The target is Gp37 protein.

Target sequence: MAYDVIDAVIDRVRTQCPIFATVDEAWFAAPIDDLGAETPAALIYLAEDGVAGEAETLRPVQAVTLTYGLWILCPHAQFRQARSEVRAALFGHAIDEIHNPLEYRGGQTTDIRGEFIWWREFWTTDTWLHDGPV

Starting nanobody, numbered sequentially along the chain: QVQLQESGGGLVQAGGSLRLSCAVSGSLSSISQVGWYRQAPGKQREFVASIFSSGITKYRDSVKGRFTISRDNAKNTVYLQMNSLKPEDTAVYYCNADLVSGGRNFTYGIYWGQGTQVTVSS

Folding the sequences together gives this model.
């Protein structure tokens, strides 16, 4: 069972959010002019993995929070639908039995370029680190 | 307040090398990724390379194999080693940081430097 479930999050959005022409892993941190992909697009990255609790002293098991950033890049006319589809796909969805249901952490319009919105939002899940194969 | 400062730009002959630095200072939170972008006169800003907190690196196809992005966490500095430079690499190079902190108060922000000029002559 993989600790980082980014591929599963991408696949979930790709299959459950038909508005997007492109769903893939993001390679950028900020709006770019040369995206090279069809829009509407959802581009996803692991933004942070952080400690959620102390490691167990008798068994090296530690709670961690995975934070996924999700870019929505789309024309103004499609923005509300794009956000609605992402929320329907991810809110409360558990990727597997060792990852807690995804939680929304907020979002913001980062840039507007002509008729295009560059929106970024964040989703978190908690899981556990172990001292062996997972 | 987070600030980014680029350095290491300059004039170099085709085939030469430069190393750019991006120093991150100010009120720091968890750096999710740092990236390099470039803009030539009359052109749009384009992605060059990025390094994520995980250590994963991504590159624009045209620089892959010539440029290497790296990170020194002790100095809060990200480097772009640029080898085999071509006149087409001439641009102002900007660094950008994506900071995400998932602690008790979830915070996030995107920050840009002011840029450093790289000029590659024939």
């Amino acid at each position: 069972m993989a600790y980082d479930v980014i591929d599963a999050v991408i696949d979930r959005v790709r299959t459950q959010c038909p508005i997007f022409a492109t769903v893939d892993e993001a390679w950028f941190a900020a709006p770019i002019d040369d995206l090279g992909a069809e829009t509407p697009a959802a581009l996803i990255y692991l933004a942070e993995d952080g400690v959620a609790g102390e490691a167990e002293t008798l068994r090296p098991v530690q709670a961690v929070t995975l934070t996924y950033g999700l870019w929505i890049l789309c024309p103004h006319a499609q923005f509300r639908q794009a956000r609605s589809e992402v929320r329907a796909a991810l809110f409360g969805h558990a990727i597997d039995e060792i990852h807690n249901p995804l939680e929304y952490r907020g979002g913001q319009t980062t840039d507007i370029r002509g008729e295009f919105i560059w929106w970024r939002e964040f989703w978190t899940t908690d899981t556990w680190l172990h001292d062996g194969p997972v | 307040q987070v600030q980014l400062q680029e350095s290491g730009g300059g004039l170099v002959q085709a085939g030469g090398s430069l190393r750019l630095s991006c120093a991150v200072s100010g009120s720091l939170s968890s750096i999710s990724q740092v990236g390099w972008y470039r803009q030539a006169p009359g052109k749009q800003r384009e992605f060059v390379a990025s390094i994520f907190s995980s250590g994963i690196t991504k590159y624009r196809d045209s620089v892959k194999g010539r440029f290497t992005i790296s990170r020194d966490n002790a100095k809060n500095t990200v480097y772009l080693q640029m080898n085999s430079l071509k006149p087409e690499d001439t641009a102002v190079y900007y660094c950008n940081a994506d900071l995400v902190s998932g602690g008790r108060n979830f915070t996030y922000g995107i920050y840009w430097g002011q840029g450093t000029q790289v000029t590659v002559s024939s």

Every structure and binding effect described here is a computer prediction, with nothing measured at the bench.

The first candidate is S50->L/N96->R/F106->M. In the starting binder, S50 hydrogen-bonds to the backbone of target W27, N96 grazes target A29 and A30, and F106 lies against target T67, R105 and F122. It ranks far lower, with no reliable binding mode. Larger side chains at 50 and 96 may crowd the target's loop, but no single change can be blamed.

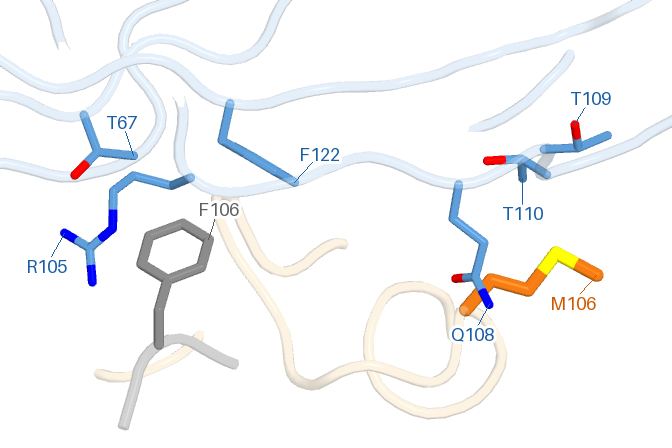
F106->M laid onto the earlier pose near target T67, R105 and F122, with the old side chain gray, the new one orange and the target blue. Each close-up shows one of several predicted models, with close polar atoms joined by dashes; the discussion ignores those that don't recur across predictions.

Next comes S32->N/Q33->I/F52->R, again on the starting design. In CDR1, S32 touches target A47 and bonds to its backbone, while Q33 bonds to the backbone of target F28 and A29. F52, in CDR2, rests on target W27 and Y45.

This ranks far higher and becomes the baseline. N32 bonds to the backbone of target L46, and I33 nestles against target W27, F28, A29 and Y45. R52 forms a salt bridge with target E25 and a hydrogen bond to the target's A26 backbone. Putting a hydrophobic residue among aromatics and a positive charge beside an acid plausibly outweighs the loss of some polar framework contacts.

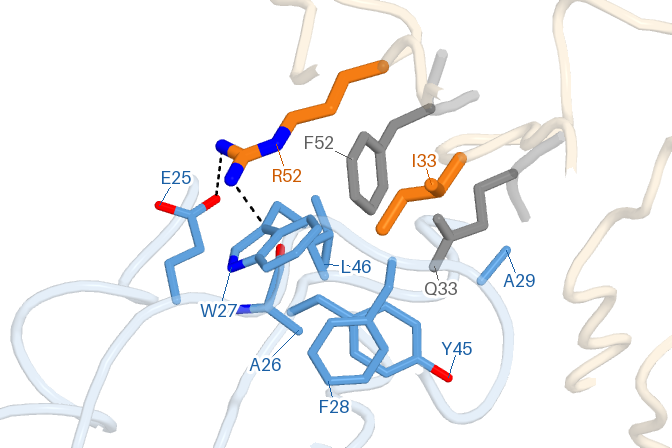
Q33->I and F52->R with target E25, W27, F28 and Y45.

K58->R/F106->R alters a lysine lying on target W27 and the CDR3 phenylalanine covering target T67, R105 and F122. The candidate ranks lower. R58 keeps the lysine's contact, but R106 holds on to only F122, and the binder's G102 loses its backbone bond to target E48. Arginine is probably a poor substitute for a flat ring here, especially near the positive target R105.

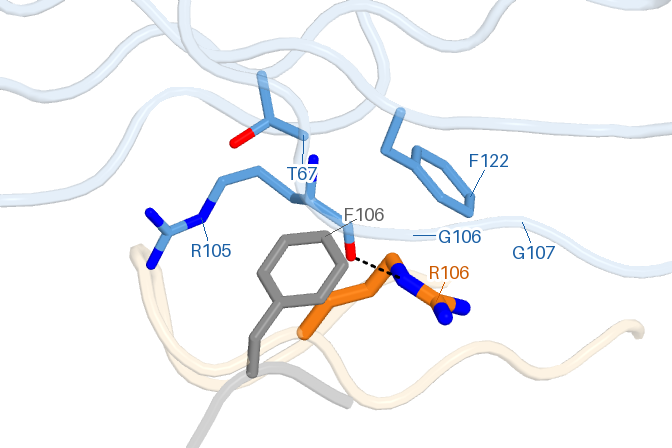
F106->R with target T67, R105 and F122.

In S53->R/I110->N, the serine has no consistent partner, while the isoleucine contacts target A30, W71 and R120. The pair ranks higher and is carried forward. R53 reaches target D49 for a salt bridge, and N110 bonds to the backbone of target A29, as the binder's N96 stops doing so. The added charge pair is an appealing explanation, though either change could be responsible.

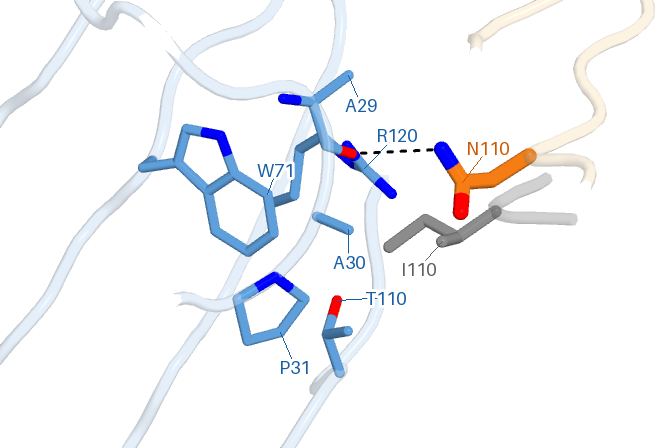
I110->N with target A29, A30, W71 and R120.

I33->V/S50->A trims two side chains: I33 sits against target W27, F28 and Y45, and S50 bonds to the target's W27 backbone. The result ranks far lower. V33 touches only target A29, A50 has no lasting contact, and the binder's N32 lets go of target L46. Valine seems too short to reach the aromatics, and alanine lacks the hydroxyl needed for the hydrogen bond.

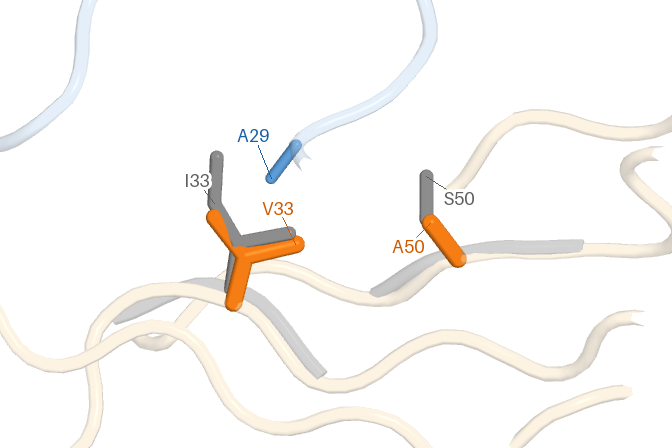
I33->V and S50->A near target A29, with the old binder laid onto the new pose.

S50->A/R52->D pairs that same serine change with a charge reversal at the arginine that engages target E25 and A26. It ranks below the baseline. A50 only brushes target W27, and D52 finds no stable partner. An aspartate would be expected to repel target E25, although the missing hydroxyl may also contribute.

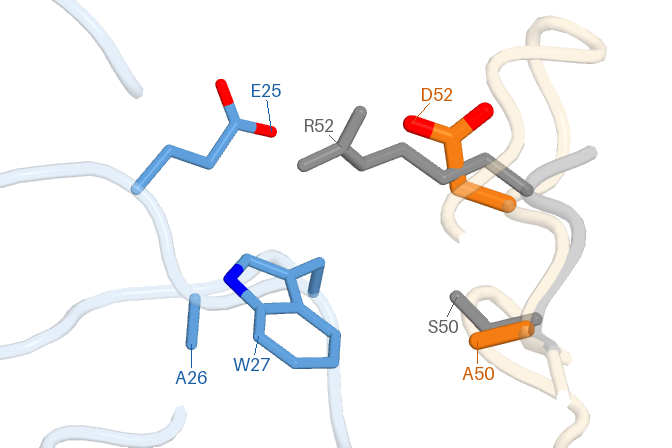
R52->D and S50->A with target E25, A26 and W27.

In CDR3, V100->N/S101->R replaces a valine touching target A47, T67 and F122 and a serine that just reaches target E48. This one ranks lower. N100 turns to hydrogen-bond with E48, giving up the valine's packing, and R101 makes no lasting contact. The new bond may not repay the cost of burying a polar group on a largely nonpolar spot.

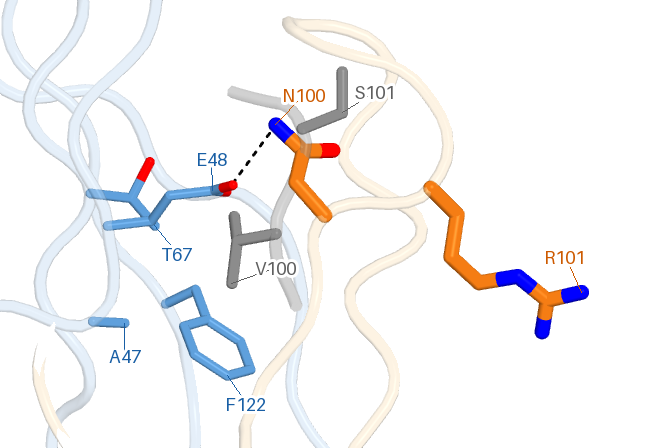
V100->N and S101->R with target A47, E48, T67 and F122.

N32->S/Y108->A involves the asparagine bonded to the target's L46 backbone and a tyrosine that lies on target R120 and F122 and hydrogen-bonds to R120. The ranking is essentially level, so the baseline stays. S32 makes the same backbone bond and also touches target A47, while A108 retains contact with F122. Serine appears to do asparagine's job, and the tyrosine ring looks dispensable, unless the two effects cancel.

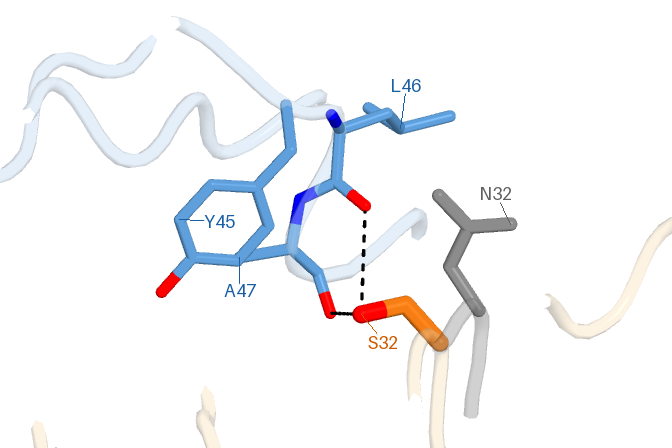
N32->S with target Y45, L46 and A47.

The next candidate is D98->R/S101->Q. D98 touches target A29, hydrogen-bonds to target Y45 and forms a salt bridge with target R120, whereas S101 only skims target E48. It ranks far lower, and no dependable complex emerges. The charge reversal is the likelier culprit, since it would put a bulky positive group beside R120.

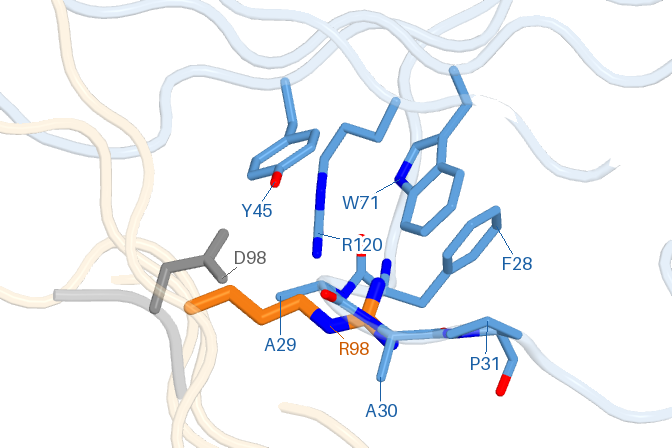
D98->R laid onto the earlier pose, with target A29, Y45, W71 and R120.

N96->F/R104->W puts aromatics at two lightly engaged positions, N96 beside target A29 and A30 and R104 beside target R105. The design falls far down the ranking and has no trustworthy pose. The old contacts are too slight to explain this, though a light contact need not mean there is room for a ring.

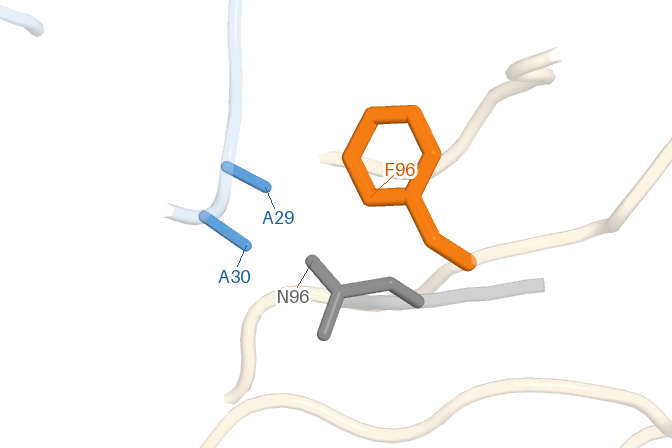
N96->F with target A29 and A30.

R53->G/V100->A/F106->I changes the arginine paired with target D49, the valine on target A47, T67 and F122, and the phenylalanine on target T67, R105 and F122. Together they rank far lower. The salt bridge disappears, A100 only grazes target A47 and E48, and I106 keeps T67 and R105 but misses F122. Losing the charge pair while both CDR3 positions withdraw from F122 may be too much at once.

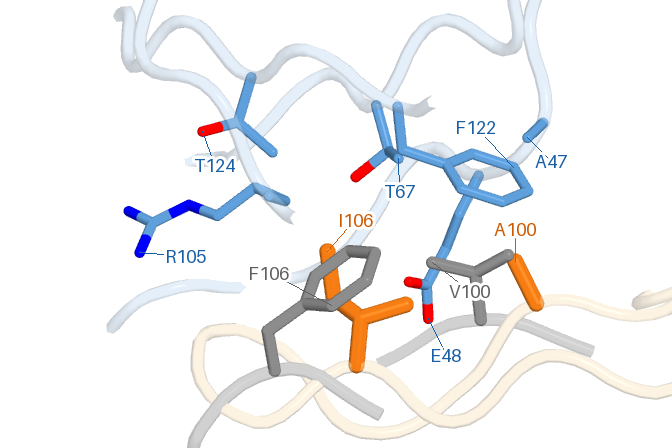
F106->I and V100->A with target A47, T67, R105 and F122.

With I33->L/D98->S/R104->P, the residues replaced are the isoleucine on target W27, F28 and Y45, the aspartate held by target Y45 and R120, and the arginine skirting target R105. This ranks far lower, without a credible docking arrangement. Serine cannot form the salt bridge, leucine branches differently, and proline restricts the CDR3 backbone, so any of them could matter.

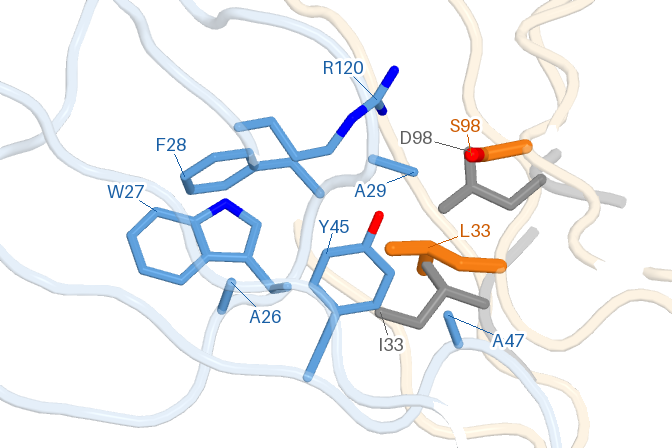
I33->L and D98->S with target W27, F28, Y45 and R120.

S50->L/R104->W/Y108->L removes the serine's bond to target W27, the arginine's slight contact with target R105, and the tyrosine lying on target R120 and F122. The ranking is far lower, and the pose cannot be trusted. Since position 108 tolerated alanine, suspicion falls more on L50 and W104, each seen in an earlier candidate that also lost its pose.

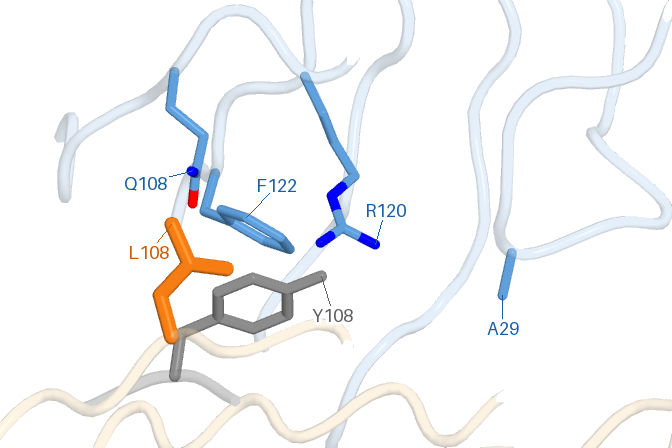
Y108->L with target A29, Q108, R120 and F122.

I33->Q/R52->F restores two starting residues, replacing the isoleucine against target W27, F28 and Y45 and the arginine at target E25 and A26. It ranks far below the baseline. Q33 touches target A29 and bonds to its backbone but leaves the aromatics, F52 has no steady partner, and the binder's N32 loses its bond to target L46. This supports I33 and R52 as the main source of the earlier gain, without separating them.

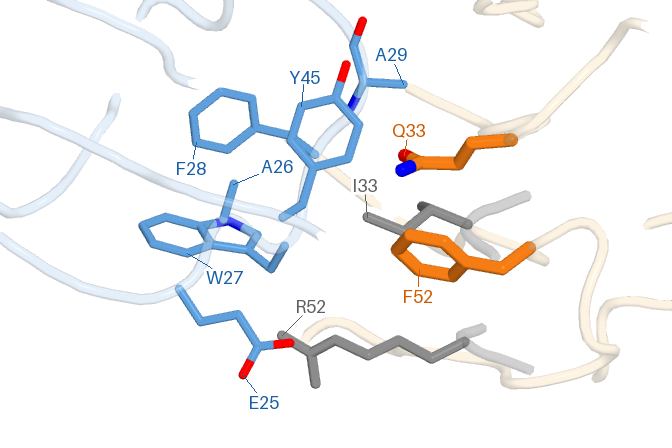
I33->Q and R52->F with target E25, W27, A29 and Y45.

A97->T/V100->A changes an alanine with no regular target contact and the valine on target A47, T67 and F122. The candidate ranks higher and becomes the baseline. T97 brushes target A29, and A100 rests on T67. Elsewhere in the binder, D98 packs against target Y45 and the G102 backbone bonds to target R105, while R52 loses its bond to target A26. CDR3 may settle better with this combination. It also suggests that A100 was not by itself responsible for the drop with G53 and I106.

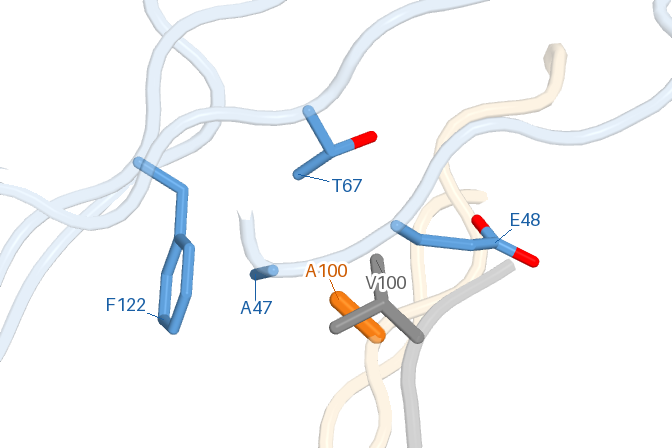
V100->A with target A47, E48, T67 and F122.

That baseline is the best design overall. It carries S32->N/Q33->I/F52->R/S53->R/A97->T/V100->A/I110->N, ranks far higher than the start and has a confidently predicted interface.

Final sequence: QVQLQESGGGLVQAGGSLRLSCAVSGSLSSINIVGWYRQAPGKQREFVASIRRSGITKYRDSVKGRFTISRDNAKNTVYLQMNSLKPEDTAVYYCNTDLASGGRNFTYGNYWGQGTQVTVSS

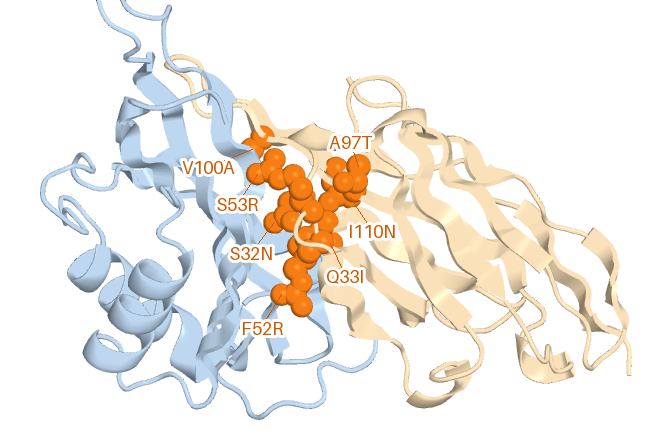
The whole final complex, with the target pale blue, the binder pale orange and the side chains that differ from the start as orange spheres.

For this target, the predictions favor isoleucine at binder position 33, against target W27, F28 and Y45, and arginines at 52 and 53, facing target E25 and D49. They favor keeping the binder's small S50 for the target's W27 backbone, D98 for target Y45 and R120, and the F106 ring over target T67, R105 and F122. Position 100 does best small and nonpolar, as alanine alongside T97, and asparagine at 110 supplies a bond to the target's A29 backbone. Binder positions 32 and 108 look more forgiving.

The predictions weigh against bulky residues at binder positions 50 and 96, replacing R104 with tryptophan or proline, and reversing the charge at 52 or 98. Because every change was tried in combination, these preferences for individual positions remain inferences.